The target is the cytoplasmic chaperone TorD from Sphingomonas.

Target sequence: MPQPIPSSSHDALRRAVECVGSQAALARLLGIAQPSVWKWLSKGKPLPAEYVLTVEAETGIPKEQLRPDLYRLVTEDPVVIESKGTLR

Starting nanobody, numbered sequentially: QVQLQESGGGLVQAGGSLRLSCAASGSIPSDYLLTWYRQAPGKQREWVATMQSSGTPDYASSVEGRFTLSRDNAKNTVYLQMNSLKPEDTAVYYCNLDDPDDEYWGQGTQVTVSS

Here is the predicted structure of the unmutated complex.
């Protein structure tokens, strides 16, 4: 049974920077100064909440990875055993 | 501890050039951001240009194409070459070094661009 590989919020932010091309490019996307992006990365800060949906839209990195403290996978469907295939 | 000392400011005619220096001494960290900020009287401080410890530079749009960062690792000094200066570039220019734990500021150097 493969377990999902967890992503740290910090690792997701690094991937977002790589996706847009640079820290400067991310700063321009968000309308902020480049040193702000550097400070998030260097000081271990998460992506601020107001930018999460924008970064998800532009990079495809899920909000659940960018800010797992704010966004969790929640199912409201009935409990259904769907994914394990045929077990004995 | 890191100490930063700026130099190279002065009075220059519009269209002229100056080179600012930021010399770092002390226990310089391996991971840092070195940034030039400027502040004109009555205005908020604005970032001008920044260089990561990797040597990658970046510039504010207002100075891109006119200002260039370079670094001399042997002297632990970053230079800001300022070309095609305009009166709106008149300000005190501050050097800042930021690392994961601490932030350091120089005392500033005055740049005055006359028309």
């Amino acid at each position: 049974m493969p377990q999902p590989i967890p992503s740290s919020s910090h690792d997701a932010l690094r991937r977002a920077v790589e996706c847009v091309g640079s820290q400067a490019a991310l700063a321009r996307l968000l309308g902020i100064a480049q040193p702000s992006v550097w400070k998030w990365l260097s000081k271990g800060k998460p992506l601020p909440a107001e930018y999460v949906l924008t970064v998800e839209a532009e990079t495809g990195i899920p909000k659940e990875q960018l800010r797992p403290d704010l966004y969790r996978l929640v199912t409201e469907d009935p409990v259904v055993i769907e994914s394990k295939g045929t077990l004995r | 501890q890191v100490q930063l000392q700026e130099s190279g400011g002065g009075l220059v005619q519009a269209g002229g050039s100056l080179r600012l220096s930021c010399a770092a001494s002390g226990s310089i960290p391996s991971d840092y951001l070195l940034t030039w900020y400027r502040q004109a009287p009555g205005k908020q401080r604005e970032w001008v240009a920044t260089m990561q410890s990797s040597g990658t530079p970046d510039y504010a749009s207002s100075v891109e194409g006119r200002f260039t960062l370079s670094r001399d690792n042997a002297k632990n000094t970053v230079y800001l070459q300022m070309n095609s200066l305009k009166p709106e570039d008149t300000a005190v220019y501050y050097c800042n070094l930021d690392d994961p734990d601490d932030e350091y500021w120089g005392q500033g150097t005055q740049v005055t661009v006359s028309s």

All structures and outcomes here are predicted by a structural model, and none has been verified by measurement.

Step 1 makes Y32F and L33I in the nanobody's CDR1 and T50S in CDR2, which together are predicted to stabilize the complex. The starting design has no reliable binding mode, whereas now I33 rests against target P35 and W38, and S50 hydrogen-bonds to target Q34 while touching P35. F32 only grazes target W38. No single replacement can take the credit yet, and all three enter the working design.

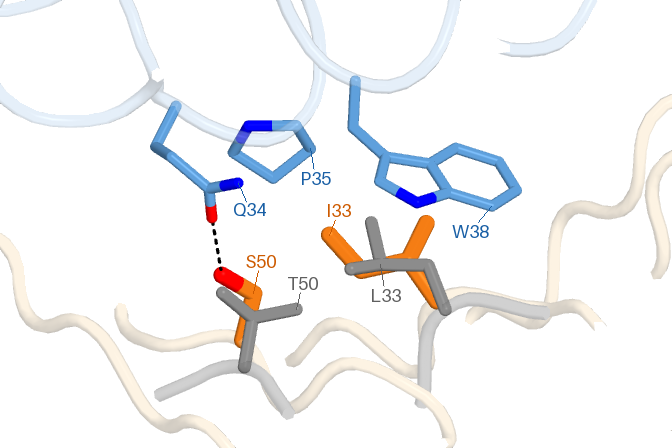
L33I and T50S beside target Q34, P35 and W38, with old side chains gray, new ones orange and target residues blue. Throughout, dashed lines are the polar contacts of just the one model drawn; the text counts only contacts that most of the models share.

Step 2 combines S50G with D98E and P100T in CDR3, and is far inferior by the score. The model can no longer place the nanobody with confidence. Glycine lacks the hydroxyl of S50, glutamate lengthens a side chain that formed salt bridges with target K39 and K43, and threonine replaces a rigid ring lying against target S42. Any of these could be responsible, and none is kept.

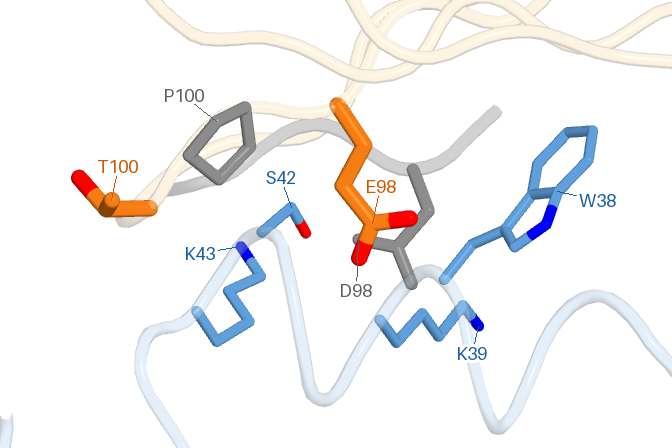
D98E and P100T near target W38, K39, S42 and K43.

In step 3, I33V, D58S and D99N are predicted to destabilize the complex greatly. I33 had covered target P35 and W38, D58 had leaned on target Q34, and D99 had hardly any contact. Shortening two contacting side chains may be why no dependable pose remains. The working design stays as it is.

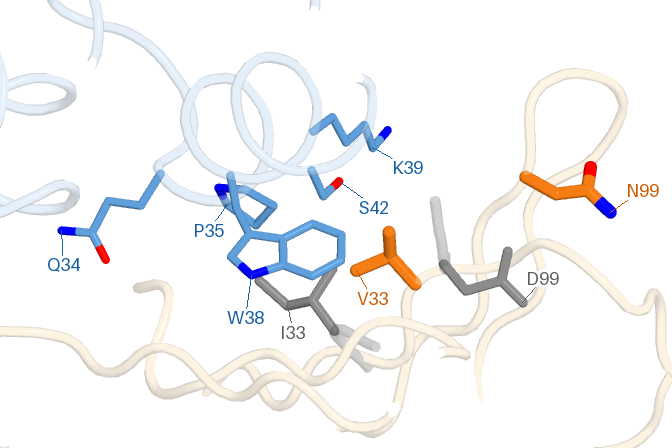
I33V and D99N with target Q34, P35, W38, K39 and S42.

Step 4 tries D99L alone, and the variant is predicted to bind more tightly. The aspartate only brushed target W38 and K43, while L99 has a backbone hydrogen bond to K43. Binder Q52 also gains a hydrogen bond to target Q23, and P100 loses its packing against target S42. A leucine side chain cannot hydrogen-bond, so the benefit may come from how the loop settles. D99L is carried forward.

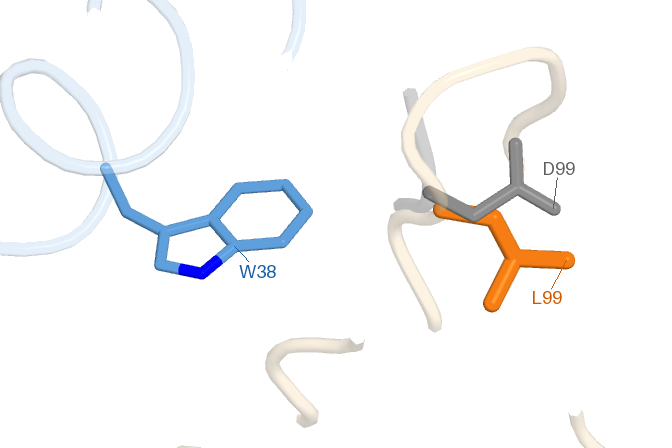
D99L beside target W38.

Step 5, T35Q in CDR1, is far inferior by the score and is dropped. The threonine sat against target P35, and with glutamine there is no convincing pose. This spot probably has little room for a longer side chain.

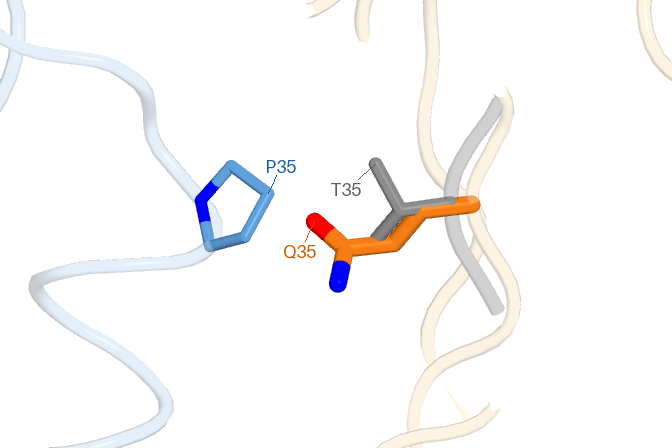
T35Q near target P35, with the variant laid onto the earlier design's pose.

With L99Y in step 6, the nanobody is predicted to bind more weakly. Both residues make the same backbone hydrogen bond to target K43, so the contacts do not explain the difference. Leucine stays.

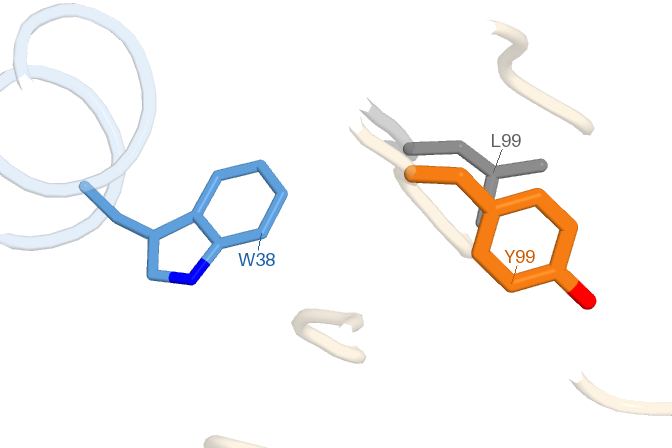
L99Y beside target W38.

Step 7 brings in F32L, S50G and D58N, a set predicted to destabilize the complex severely. The binding mode becomes uncertain, and the set is discarded. F32 had little contact to lose, but S50 hydrogen-bonded to target Q34 and D58 formed a salt bridge with target R28. Removing that hydroxyl and that charge is a plausible cause, though their effects cannot be separated.

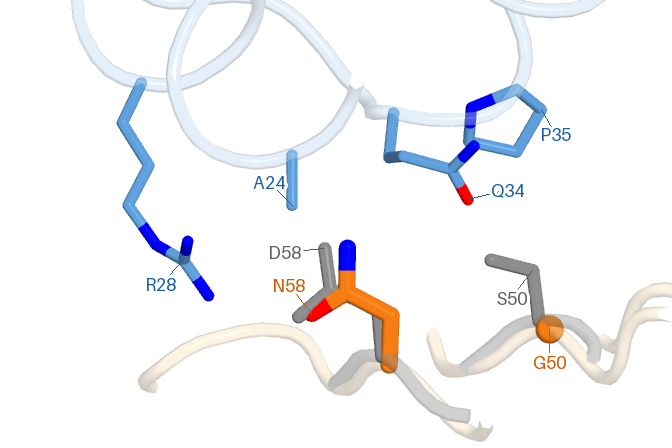
D58N and S50G, overlaid on the earlier pose, with target A24, R28, Q34 and P35.

Step 8 is I33Y, and predicted binding is much weaker. Isoleucine fitted against target P35 and W38, whereas the tyrosine variant finds no settled position. A large ring with a polar tip may not fit that nonpolar patch. The working design keeps I33.

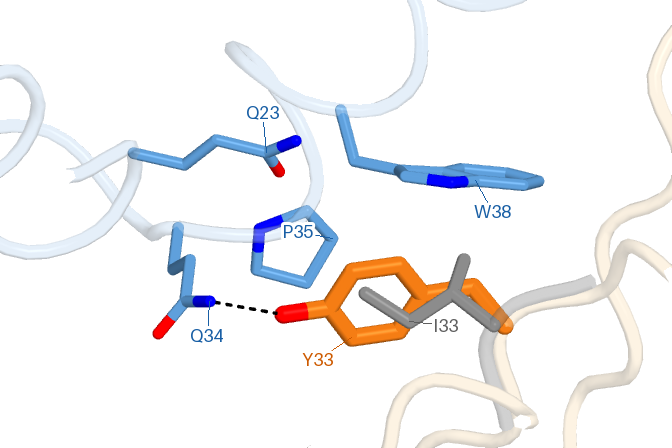
I33Y among target Q23, Q34, P35 and W38.

Step 9, S50T, restores the starting residue and is far inferior by the score. The pose in which serine met target Q34 and P35 is no longer supported. Threonine keeps a hydroxyl, so its extra methyl group is the likely problem. This suggests that T50S was a necessary part of step 1, and serine is retained.

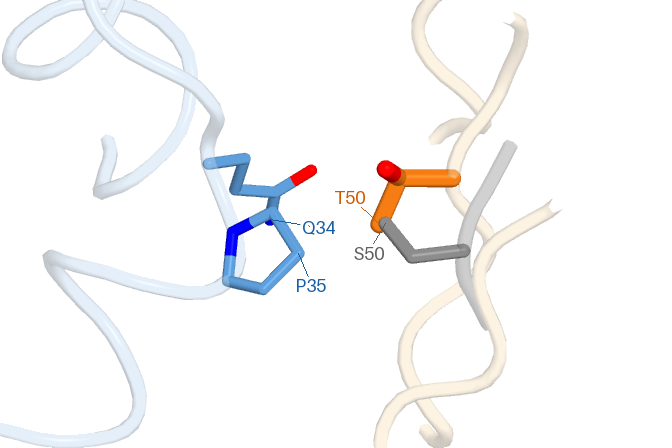
S50T next to target Q34 and P35.

In step 10, P100Y is predicted to destabilize the complex substantially. Proline only skimmed target W38, S42 and K43. Tyrosine lies against target S42 and has a backbone hydrogen bond to K43, but that lysine loses both its salt bridge with binder D98 and its hydrogen bond with L99. The new contacts seem to displace more valuable ones, so proline remains.

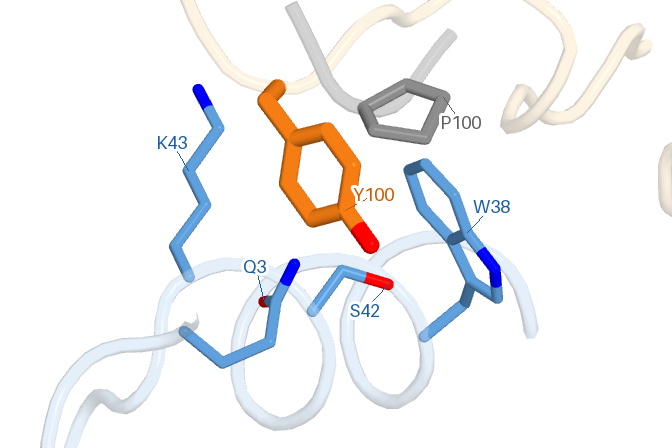
P100Y with target Q3, W38, S42 and K43.

Step 11 makes T35F, and the variant is predicted to bind far more weakly. Where threonine touched target P35, phenylalanine leaves no trustworthy pose. Both a polar and an aromatic replacement now fail here, which points to size as the limit. T35 is kept.

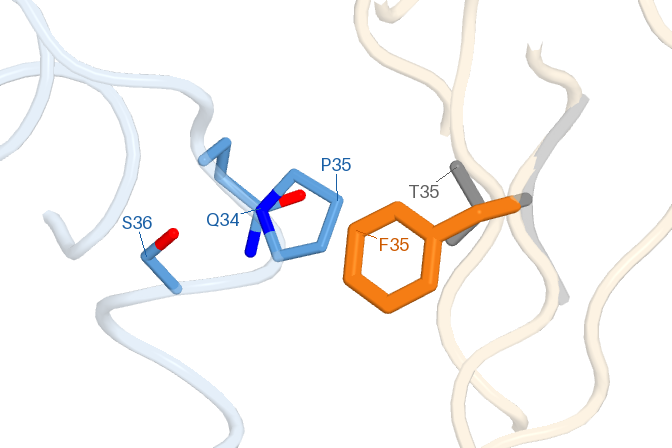
T35F, superimposed on the earlier pose, near target Q34, P35 and S36.

Step 12 joins I33W, T35W and P100L, with a result far inferior by the score. The nanobody cannot be placed reliably. Binder I33 and T35 both touched target P35, so two tryptophans probably crowd it, although losing the lightly contacting P100 may also matter. All three are dropped.

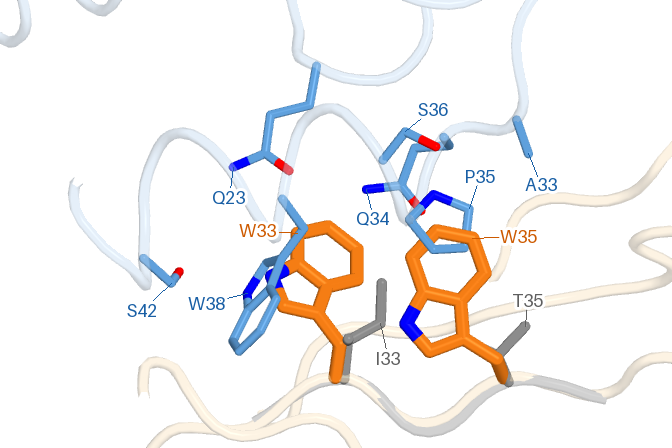
I33W and T35W, laid onto the earlier pose, with target residues including Q34, P35 and W38.

For step 13, S50Q, the prediction is much weaker binding. Glutamine could in principle replace serine's hydrogen bond to target Q34, yet no clear binding mode emerges. As with threonine, the space beside target P35 appears too tight, and S50 stays.

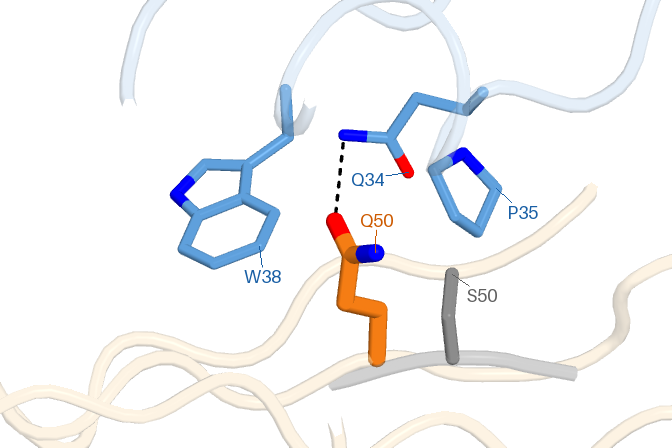
S50Q beside target Q34, P35 and W38.

Step 14 introduces D58K, D98W and D101W, which are predicted to destabilize the complex sharply. D58 had paired with target R28 and D98 with target K39 and K43, while D101 scarcely reached K43. Removing three negative charges and adding a positive one near these basic residues could explain why the pose becomes unreliable, as could the added bulk. None is adopted.

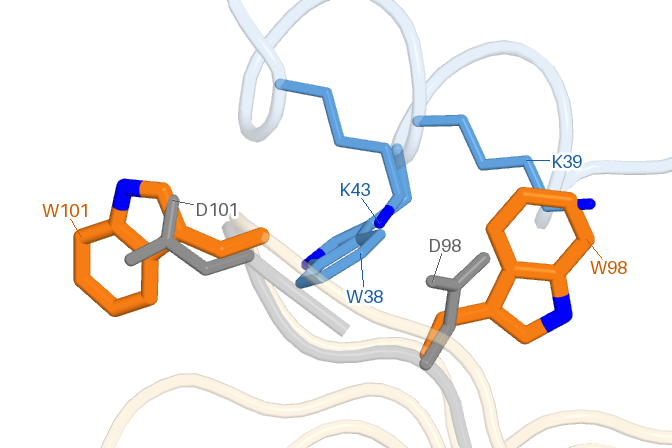
D98W and D101W, overlaid on the earlier pose, with target W38, K39 and K43.

Step 15, I33L, returns to the starting residue and is superior by the score. Leucine covers target P35 and W38 as isoleucine did. Meanwhile binder S50, Q52 and D58 respectively lose their packing with target P35, hydrogen bond to Q23 and salt bridge with R28, so the contacts do not account for the gain. L33 joins the working design.

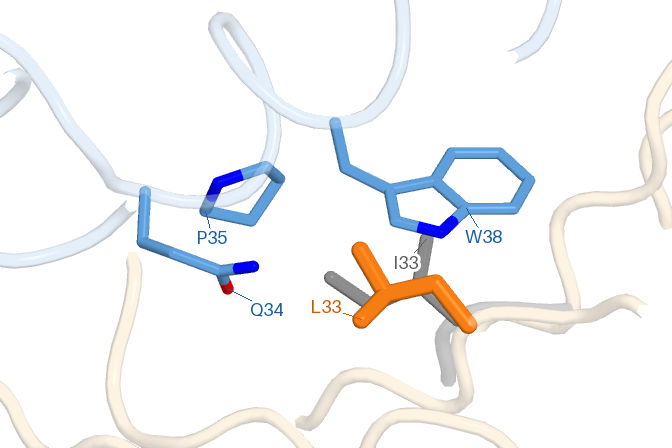
I33L against target Q34, P35 and W38.

In step 16, the D58Y variant is predicted to bind more weakly. Tyrosine touches target A24 and Q34 just as aspartate did, and binder L33 adds a contact with Q34. A negative charge near target R28 may help even without a direct salt bridge. D58 is retained.

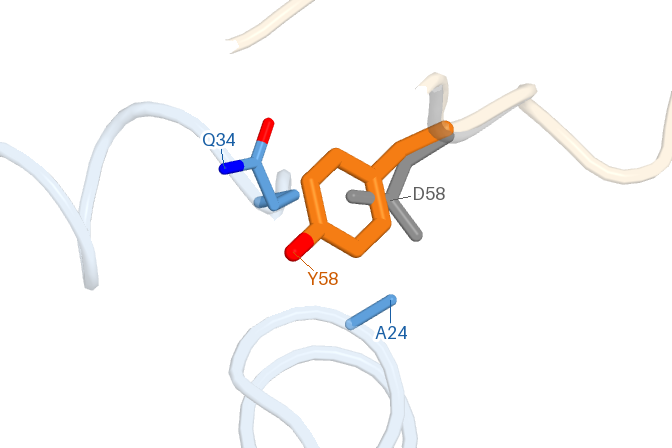
D58Y near target A24 and Q34.

Step 17 combines L33I with Q52E and P57I in CDR2, and is predicted to stabilize the complex. I33 reaches target Q34 as well as P35 and W38. Whereas Q52 lay against target W38, E52 meets target Q23 and hydrogen-bonds to Q34. P57 had no steady contact, and I57 only grazes target Q34.

Elsewhere, binder D31 gains a hydrogen bond to target W38, T56 gains a backbone hydrogen bond to target Q34, and S50 touches target P35 again. In exchange, binder W47 loses its packing with target Q34, and target K39 loses its packing with D98 and its salt bridge with E103. The richer hydrogen bonding around target Q34 may explain the gain, but no replacement is isolated. All three are kept.

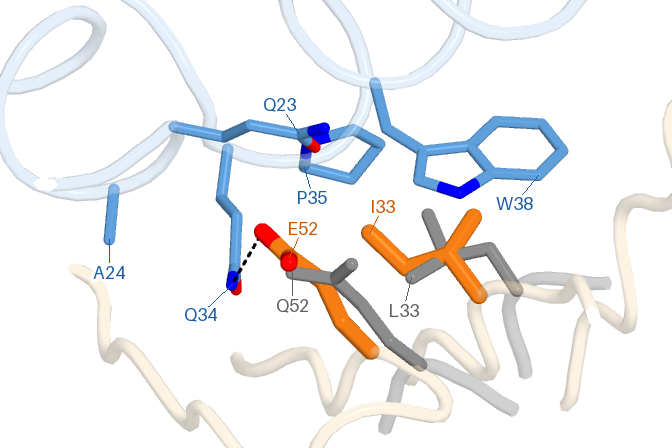
L33I and Q52E with target Q23, A24, Q34, P35 and W38.

This working design is the best overall: QVQLQESGGGLVQAGGSLRLSCAASGSIPSDFILTWYRQAPGKQREWVASMESSGTIDYASSVEGRFTLSRDNAKNTVYLQMNSLKPEDTAVYYCNLDLPDDEYWGQGTQVTVSS

It differs from the start by Y32F, L33I, T50S, Q52E, P57I and D99L. It has a confidently modelled interface and is predicted to bind far more tightly than the starting nanobody.

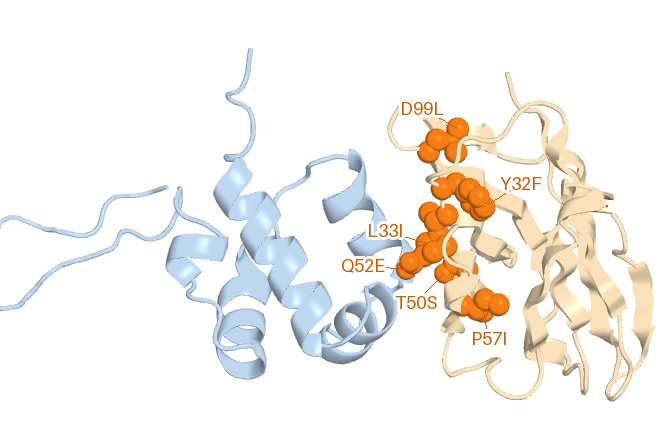
The whole final complex, with the target pale blue, the binder pale orange and side chains that differ from the start as orange spheres.

The predictions favor a binder that fits closely around target Q34, P35 and W38. That means isoleucine or leucine at binder position 33, a compact threonine at 35 and serine at 50, with framework W47 lying against target A33 and P35. Polar partners complete this center: binder S50 and E52 hydrogen-bond to target Q34, T56 and D58 add backbone hydrogen bonds to it, and D31 bonds to target W38.

Around the center, they favor acidic side chains facing the target's basic ones. Binder D58 and framework E64 pair with target R28, and binder D98 pairs with target K39 and K43, although D98 is never replaced on its own. Next to it, leucine is preferred at 99 and proline at 100. The changes to avoid are aromatics at 33, anything larger than threonine at 35 or serine at 50, tyrosine at 58, 99 or 100, and probably any loss of negative charge at 58 or 98.